User: The target is the thiamine biosynthesis protein ThiS from Bacteroidales.

Target sequence: MNIKVNNKEMIVPEGSSLSQLSQTLNLPEKGVAIAVNNQMIPRQNWLDKKLAENDQIVVIKAACGG

Starting antibody Fv, with heavy (HC) and light (LC) chains each numbered sequentially: VH: QVQLQESGPGLVKPSETLSLTCTVSGGSITNFRYLWGWIRQPPGKGLEWIGSIFVVDPTSYNPSLKSRVTISVDTSKNQFSLKMNSMTAADTAVYYCARADFLITDNLDEGNPIYFAYWGQGTLVTVSS VL: QSALTQPPSVSGAPGQRVAISCTGSSANGGGLGEVHWYQQLPRTAPKLLIYGSSKRASGVPDRFSGSQSGTSASLVITGLQPEDEADYFCQSWDARLKATVFGTGTKVTVL

This is the structural model for those sequences.
Amino acid sequence: MNIKVNNKEMIVPEGSSLSQLSQTLNLPEKGVAIAVNNQMIPRQNWLDKKLAENDQIVVIKAACGG
Amino acid sequence: QVQLQESGPGLVKPSETLSLTCTVSGGSITNFRYLWGWIRQPPGKGLEWIGSIFVVDPTSYNPSLKSRVTISVDTSKNQFSLKMNSMTAADTAVYYCARADFLITDNLDEGNPIYFAYWGQGTLVTVSS
Amino acid sequence: QSALTQPPSVSGAPGQRVAISCTGSSANGGGLGEVHWYQQLPRTAPKLLIYGSSKRASGVPDRFSGSQSGTSASLVITGLQPEDEADYFCQSWDARLKATVFGTGTKVTVL
């Protein structure tokens, strides 16, 4: 299925969770916020958050040393 | 619509601790899209970043100041604060609070750059006996 | 000294073009991150002009433009006006210092 991550199109398997996307993107354990369709999803909910076709995902990763 | 206002003492004695507060209106300090920062400017000199707080994660500090700086938030008052220990005459400056915004890029291998979209009016802090 | 070097001053007559450079050190890993620009009018707080190297902040006239190549960035003011007389600062992330850094500042004088 097709999604957008920071305005760039990305293809992920059907039924992918936000947790699986975070692993694919190699995101660090701290200093990261993710919103799906303008709604922030807390890290404890990433495992259960299922992605859908054409979801708009914004990933914010703080540059300061973690 | 976001507005930031610094408050605190304008005069601090050498070796004492500076405490400043920034009150944010027109937006929530818990908004994950923003960091909240402190920047200072000695009279007639350039700008120096002190630190920024990201409400999702631990505070980031300028390494040259880190040993004596603490930035904190009070979400119930929509405020963030600066505490700086062991003040000296070299710390005399205008102190600004600012909202920092993330530049959203498709490069996920690096952290998102930040820039300071909105600034408070600044408050002069003089360190003098 | 700051890791971002700017000329101390530039000047121009009304209507002219001025350019302000912002140069990073090659010791910073060979590249300059995204550069942002601020205008500081006398006795006021800095105001964002340009972010992401070339994007204008809301309400900023199109006579202000930014560009970046290699270890150098440039802010250009065309059609220079008396109200443009101010200090201008660049800002970027310094990966070696692990810090947000501001440039040394440039005073623009309108003749």
């Amino acid at each position: 299925m097709n999604i957008k991550v920071n305005n760039k199109e990305m293809i992920v398997p059907e039924g992918s969770s936000l947790s699986q996307l975070s692993q694919t993107l190699n995101l660090p354990e701290k200093g990261v916020a993710i919103a799906v369709n303008n709604q922030m999803i807390p890290r404890q909910n990433w495992l259960d958050k299922k992605l859908a076709e054409n979801d708009q995902i914004v990933v914010i990763k703080a540059a300061c040393g973690g | 619509q976001v507005q930031l206002q610094e408050s605190g003492p304008g005069l601090v004695k050498p070796s004492e601790t500076l405490s400043l507060t920034c009150t944010v209106s027109g937006g929530s300090i818990t908004n994950f899209r923003y960091l909240w920062g402190w920047i200072r400017q000695p009279p007639g000199k350039g700008l120096e970043w002190i630190g920024s707080i990201f409400v999702v994660d631990p505070t980031s500090y300028n390494p040259s100041l880190k040993s004596r700086v603490t930035i904190s938030v009070d979400t119930s008052k929509n405020q963030f604060s600066l505490k700086m220990n062991s003040m000296t005459a070299a710390d005399t400056a205008v102190y600004y609070c600012a909202r920092a915004d993330f530049l959203i890029t498709d490069n996920l291998d690096e952290g998102n750059p930040i820039y300071f979209a909105y600034w408070g009016q600044g408050t002069l802090v003089t360190v003098s006996s | 000294q700051s890791a971002l070097t700017q000329p101390p001053s530039v000047s121009g007559a009304p209507g002219q073009r001025v350019a302000i450079s912002c140069t990073g050190s090659s010791a910073n890993g060979g590249g300059l991150g995204e550069v942002h620009w601020y205008q500081q009018l006398p006795r006021t707080a800095p105001k964002l002009l340009i972010y992401g190297s070339s994007k204008r902040a809301s309400g900023v006239p199109d006579r202000f433009s930014g560009s970046q190549s290699g270890t150098s960035a440039s802010l250009v003011i065309t059609g220079l006006q008396p109200e443009d007389e101010a200090d201008y600062f660049c800002q970027s992330w310094d990966a070696r210092l692990k810090a947000t850094v501001f440039g040394t500042g440039t005073k623009v004088t309108v003749l």

Advisor: Every structure and binding outcome here is a prediction from modelling, with nothing measured.

User: What does HC Asp57→Tyr do in the first trial?

Advisor: Predicted binding is unchanged. In CDR-H2, the aspartate touches the target's Lys30 and Gly31 and hydrogen-bonds to the Gly31 backbone. Tyrosine gives up that bond and lies against Gly31 and Ala62, so the bond seems replaceable. The starting design remains the template.

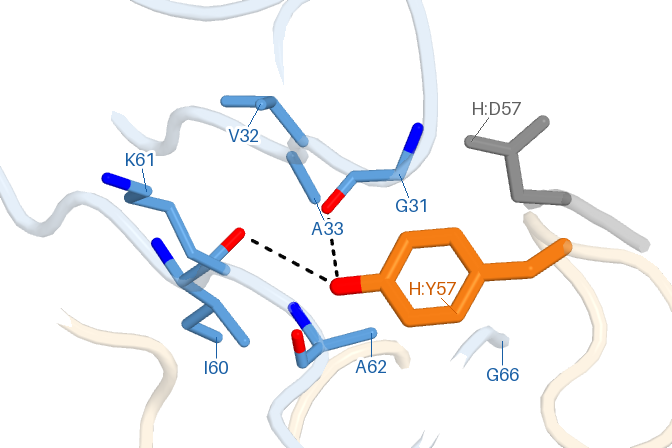
HC Asp57→Tyr near target Gly31 and Ala62, with the old side chain gray, the new one orange and target residues blue. Here and below, any dashes link polar atoms that lie close in one sampled model; some don't hold up in repeat predictions, and the text doesn't count them.

User: What about HC Phe32→Ser/Ile104→Met?

Advisor: This variant is less likely to bind, by the model, and has no reliable pose. In the template, HC Phe32 in CDR-H1 covers the target's Ala33, Ala35, Met40 and Ile60, while HC Ile104 in CDR-H3 meets Asn6 and Ile60. A small polar serine would plausibly leave that hydrophobic patch exposed, but either substitution could be responsible.

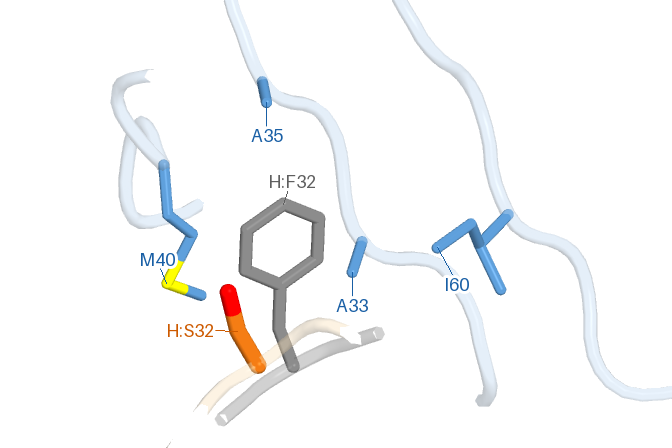
HC Phe32→Ser, overlaid on the template's pose, with target Ala33, Ala35, Met40 and Ile60.

User: And HC Leu108→Met/Asn112→Trp, both in CDR-H3?

Advisor: Predicted binding is reduced, and the model again cannot place the antibody with confidence. HC Leu108 normally rests against the target's Leu25 and Val59, and its backbone hydrogen-bonds to Lys61. HC Asn112 bonds to the Lys61 backbone. A bulky tryptophan may disrupt this arrangement, though the trial does not separate the substitutions.

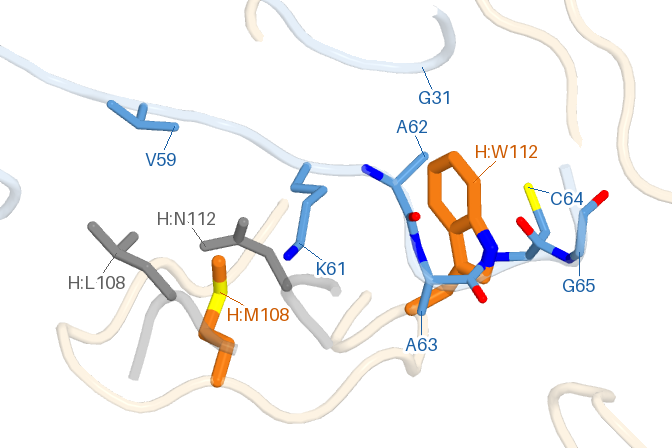
HC Leu108→Met/Asn112→Trp, superimposed on the template's pose, near target Val59, Lys61 and Ala62.

User: How does HC Asp106→Ser/LC Trp93→Ser fare?

Advisor: Predicted binding holds steady, so the template stays. Serine at HC 106 touches the target's Lys8 just as aspartate does. In CDR-L3, removing the tryptophan loses contact with target Ala63 and Cys64, and HC Asp57 also loses its Lys30 contact and Gly31 bond. Neither the negative charge nor the light-chain ring appears essential.

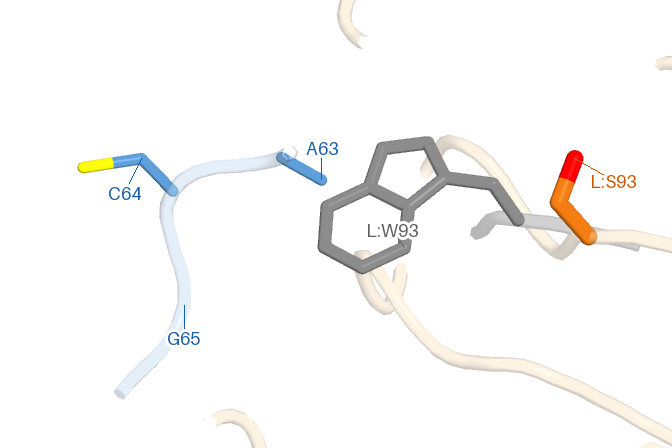
LC Trp93→Ser beside target Ala63, Cys64 and Gly65.

User: What happens with HC Phe54→Trp?

Advisor: Predicted binding is much stronger, and this becomes the template. The CDR-H2 phenylalanine reaches only the target's Ala62, whereas tryptophan spans Gly31, Val32, Ala33, Ile60 and Ala62. Nearby HC Val56 gains target Ala33, while HC Phe102 loses Ala62 and LC Trp93 loses Cys64. Glycine and alanine offer little bulk, so the larger ring probably fills space that phenylalanine leaves open, burying more nonpolar surface.

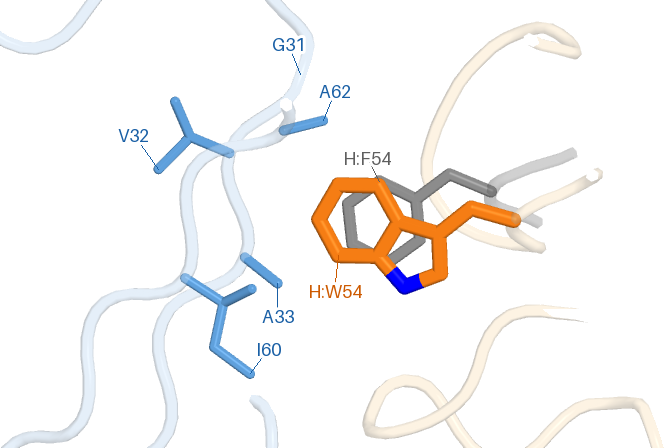
HC Phe54→Trp among target Gly31, Val32, Ala33, Ile60 and Ala62.

User: With that tryptophan in place, what does HC Gly111→Ser/Asn112→Lys do?

Advisor: The modelled interface deteriorates sharply. HC Gly111 only grazes target residues 61 to 63, and serine now touches Ala63. Lysine at HC 112 pairs its backbone with target Lys61 and Ala63 but lacks asparagine's additional bond to the Lys61 backbone. Contacts appear elsewhere too, yet do not compensate. The lost bond, a positive charge near target Lys61 or the loss of glycine's flexibility could each contribute.

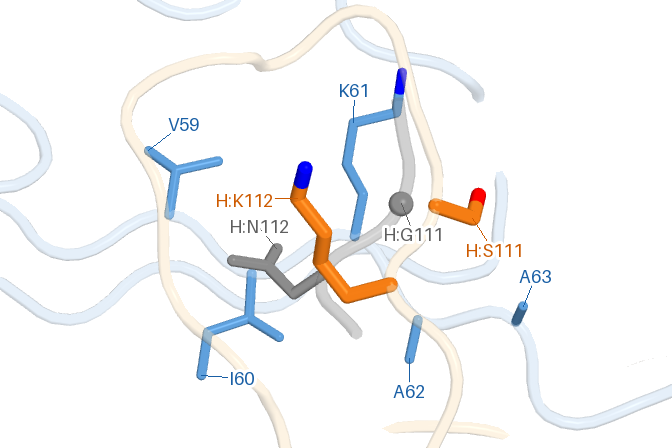
HC Gly111→Ser/Asn112→Lys alongside target Lys61, Ala62 and Ala63.

User: What comes of HC Phe32→Pro/Phe102→Tyr?

Advisor: Predicted binding is weaker. Proline keeps only the target's Met40, giving up Ala33, Ala35 and Ile60, while tyrosine at HC 102 in CDR-H3 retains Ile60. HC Arg33 also loses its hydrogen bond to target Asn38, and HC Val56 leaves Ala33. The uncovered hydrophobic patch is a likely cause, though the tyrosine may share the blame.

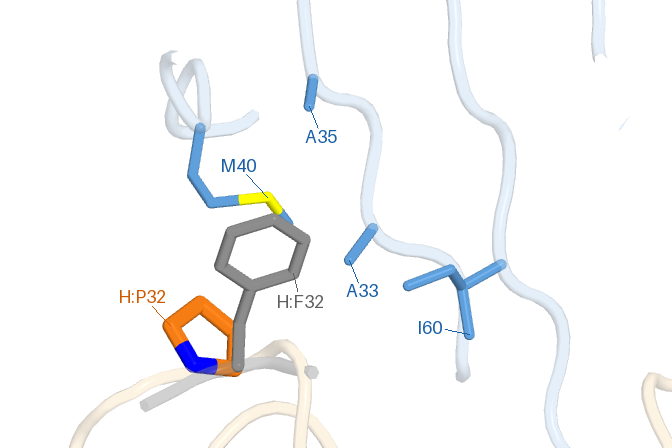
HC Phe32→Pro with target Ala33, Ala35, Met40 and Ile60.

User: And HC Val56→Pro?

Advisor: By the model, this is less likely to bind. Valine touches the target's Ala33, while proline makes no lasting contact, and the bond from HC Arg33 to target Asn38 disappears. Proline's constrained backbone may reshape CDR-H2 as well as removing a useful nonpolar contact.

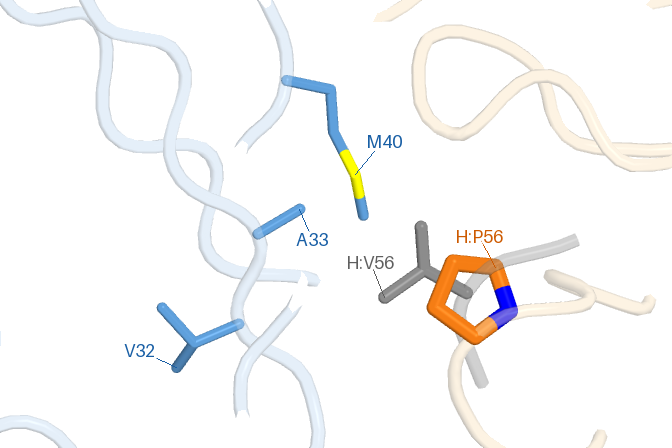
HC Val56→Pro near target Val32, Ala33 and Met40.

User: How about HC Leu108→Met/Glu110→Lys?

Advisor: Predicted binding is essentially unchanged, and neither substitution is kept. Methionine preserves the contact with target Val59 and the backbone bond to Lys61, trading Leu25 for Asn6. HC 110 only brushes Lys61 with either charge. Methionine's acceptability here points toward Trp112 as the problem in the earlier pair, although the template and partner substitution differ.

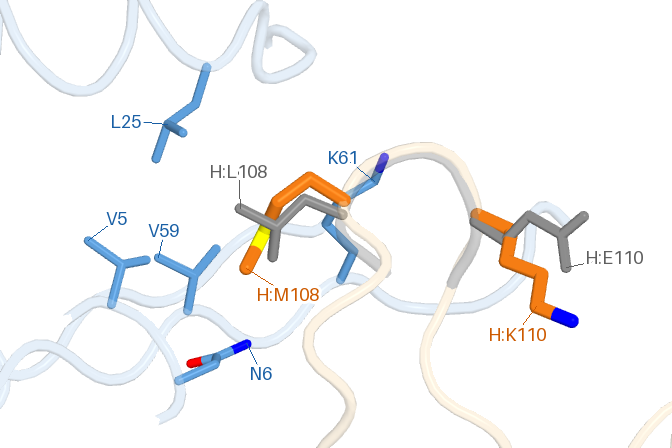
HC Leu108→Met/Glu110→Lys with target Asn6, Leu25, Val59 and Lys61.

User: What does HC Thr59→Tyr do?

Advisor: It leaves predicted binding where it is. Neither threonine nor the larger tyrosine makes steady contact with the target from this CDR-H2 position.

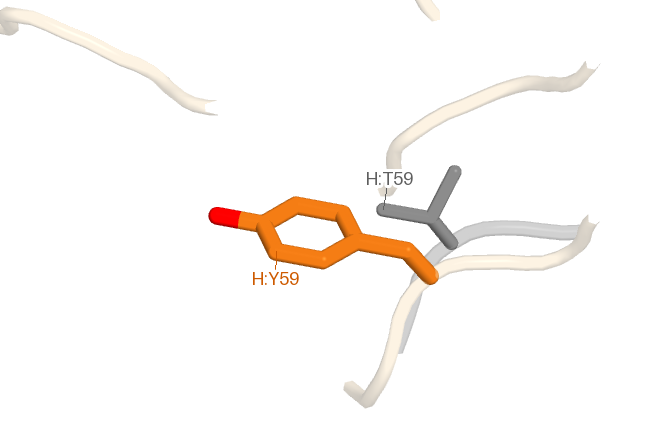
HC Thr59→Tyr, with no target residue close enough to draw.

User: And HC Thr59→Leu?

Advisor: The modelled interface is again no better or worse. Leucine also stays clear of the target, suggesting that added hydrophobicity has nothing to act on here. Threonine remains.

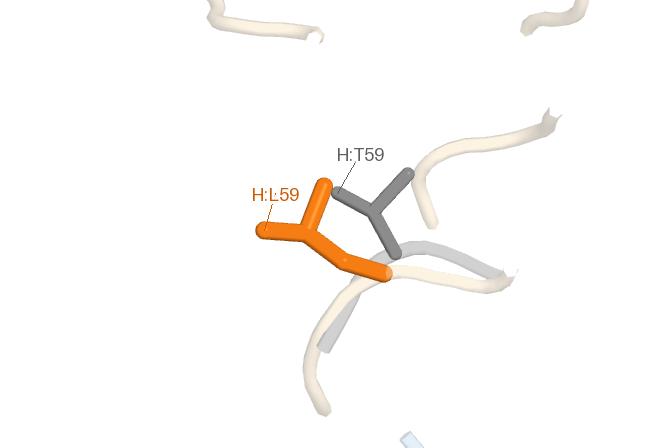
HC Thr59→Leu, with no target residue within drawing range.

User: What is the effect of HC Asp109→Asn?

Advisor: Predicted binding is unchanged. Both side chains merely skim the target's Lys61, and a new contact between HC Ser60 and target Cys64 brings no evident benefit. The negative charge seems to contribute little despite the nearby lysine.

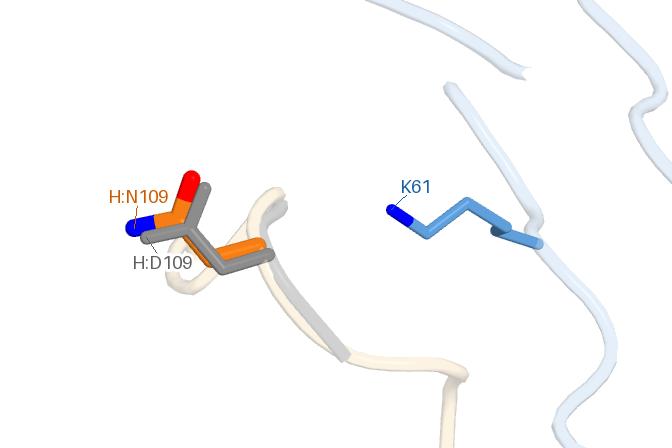
HC Asp109→Asn beside target Lys61.

User: How does HC Arg33→Ile turn out?

Advisor: The modelled interface deteriorates. From CDR-H1, arginine hydrogen-bonds to Asn38 in a target loop. Isoleucine touches target Ile60 instead, but its side chain cannot donate a hydrogen bond. The polar link apparently matters more than extra hydrophobic contact with a residue that is already well covered.

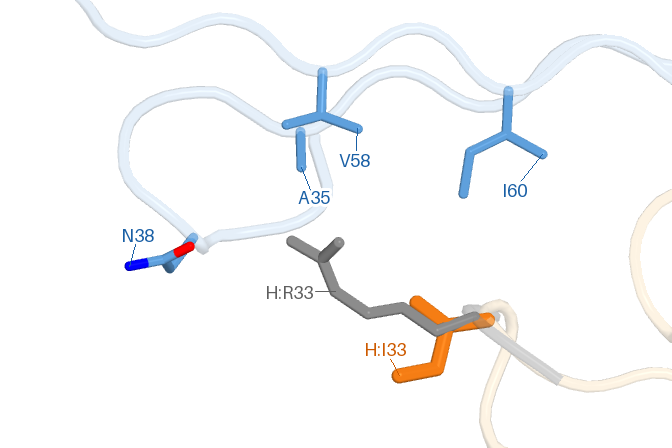
HC Arg33→Ile with target Ala35, Asn38, Val58 and Ile60.

User: What about HC Ser60→Gly?

Advisor: The model finds it about as likely to bind, so serine stays. Serine grazes the target's Gly66 and glycine grazes Cys64, both in the C-terminal tail. LC Trp93 regains Cys64 while HC Phe32 loses Ala35, with no clear net effect.

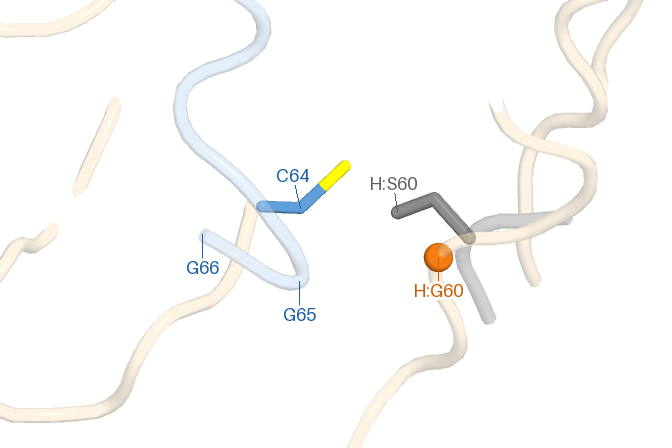
HC Ser60→Gly near target Cys64, Gly65 and Gly66.

User: And HC Phe102→Val?

Advisor: Predicted binding is reduced. Both residues touch the target's Ile60, so the contacts alone do not explain it. The smaller valine may bury less of Ile60 or give CDR-H3 less support.

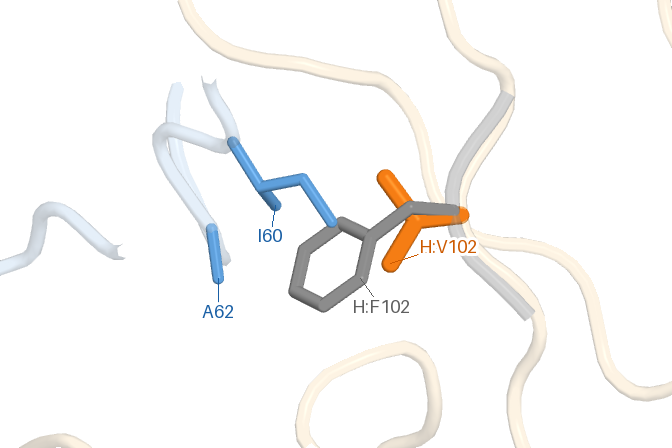
HC Phe102→Val with target Ile60 and Ala62.

User: What does HC Pro58→Gly/Asp106→Pro do?

Advisor: Predicted binding is improved, and both substitutions join the template. HC 58 has no steady target contact before or after, and proline at HC 106 meets target Lys8 as aspartate does, so contacts offer no explanation. Glycine might relax CDR-H2, or proline might hold CDR-H3 in a suitable shape, but neither can be credited alone.

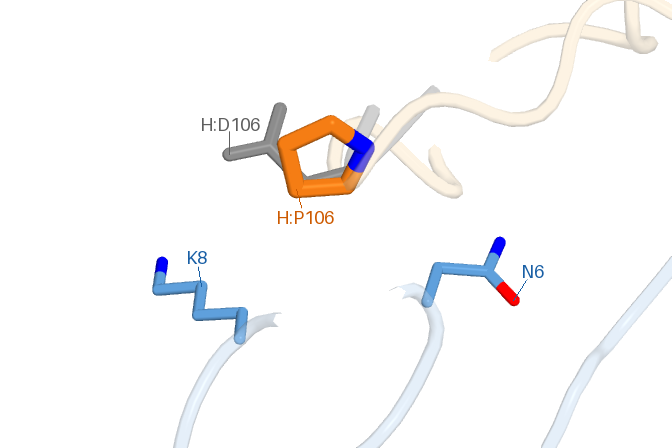
HC Asp106→Pro beside target Asn6 and Lys8.

User: On that template, how does HC Phe32→Tyr/Ile104→Leu fare?

Advisor: Predicted binding is weaker. Tyrosine keeps the target's Ala35, Met40 and Ile60 but loses Ala33. Leucine keeps Val58 and Ile60 but loses Asn6. A new backbone bond from HC Asp109 to target Lys61 does not make up the difference. Both substitutions are conservative, which suggests that at least one of these sites needs a close fit.

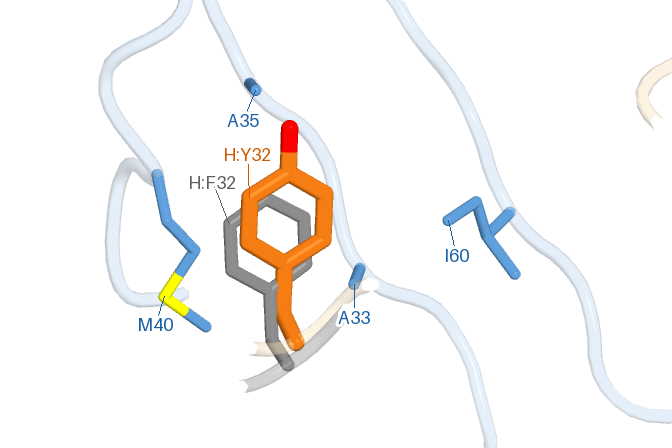
HC Phe32→Tyr with target Ala33, Ala35, Met40 and Ile60.

User: And LC Trp93→Glu/Thr100→Tyr?

Advisor: There is no appreciable change in predicted binding, and the template stays. Glutamate loses tryptophan's contact with target Ala63 and only brushes Cys64. Tyrosine reaches Cys64, where threonine has no steady contact. As with serine at LC 93, rearranging contacts with the target's tail seems to matter little.

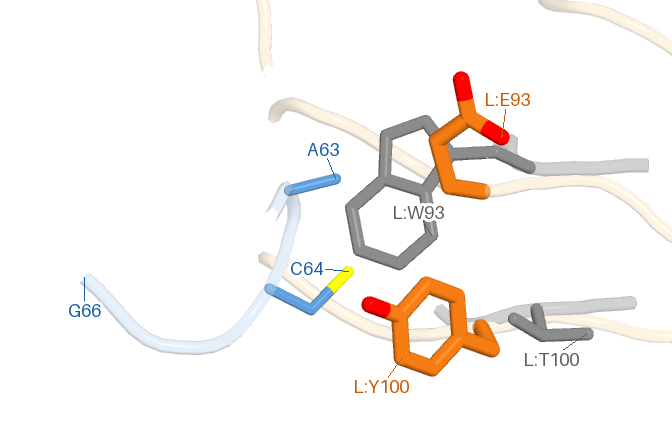
LC Trp93→Glu/Thr100→Tyr near target Ala63, Cys64 and Gly66.

User: Which design is best overall?

Advisor: It is the one carrying HC Phe54→Trp/Pro58→Gly/Asp106→Pro. Its predicted binding is much stronger than that of the starting design, and the modelled interface is moderately confident.

Its sequence is: VH: QVQLQESGPGLVKPSETLSLTCTVSGGSITNFRYLWGWIRQPPGKGLEWIGSIWVVDGTSYNPSLKSRVTISVDTSKNQFSLKMNSMTAADTAVYYCARADFLITPNLDEGNPIYFAYWGQGTLVTVSS VL: QSALTQPPSVSGAPGQRVAISCTGSSANGGGLGEVHWYQQLPRTAPKLLIYGSSKRASGVPDRFSGSQSGTSASLVITGLQPEDEADYFCQSWDARLKATVFGTGTKVTVL

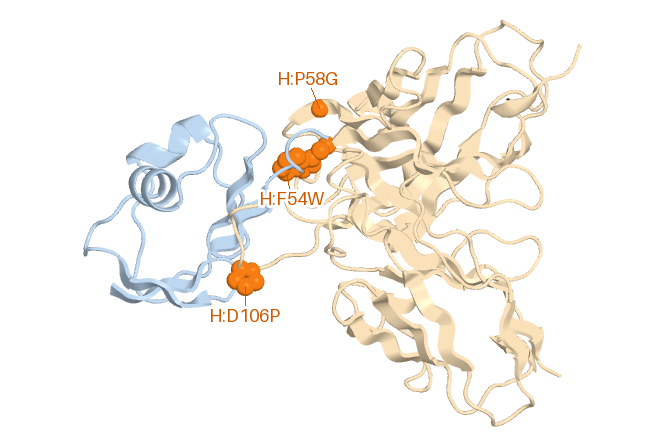
The whole final complex, with the target pale blue, the binder pale orange and side chains that differ from the start as orange spheres.

User: What does this target want from a binder?

Advisor: The predictions favor broad hydrophobic coverage of the target's strands around Ala33 and Ile60, supplied by the heavy chain. The clearest gain comes from tryptophan at HC 54, over the small residues Gly31, Ala33 and Ala62. Around it, they favor valine at HC 56 and a large aromatic at HC 102. Phenylalanine at HC 32 and isoleucine at HC 104 are also worth keeping, although the evidence for them comes only from paired substitutions.

Polar links border this patch. The model prefers HC Arg33 bonding to target Asn38, and retains backbone bonds from HC Thr105 to Asn6 and from HC 108 and Asn112 to Lys61. Leucine or methionine appears acceptable at HC 108, and HC Gly58 and Pro106 are favored as a pair.

The predictions argue against shrinking the central aromatics, placing proline at HC 56, making HC 33 hydrophobic or putting larger side chains into HC Gly111 and Asn112. They show little to gain from the substitutions tried at HC 57, 59, 60, 109 and 110, or from light-chain contacts with the target's tail.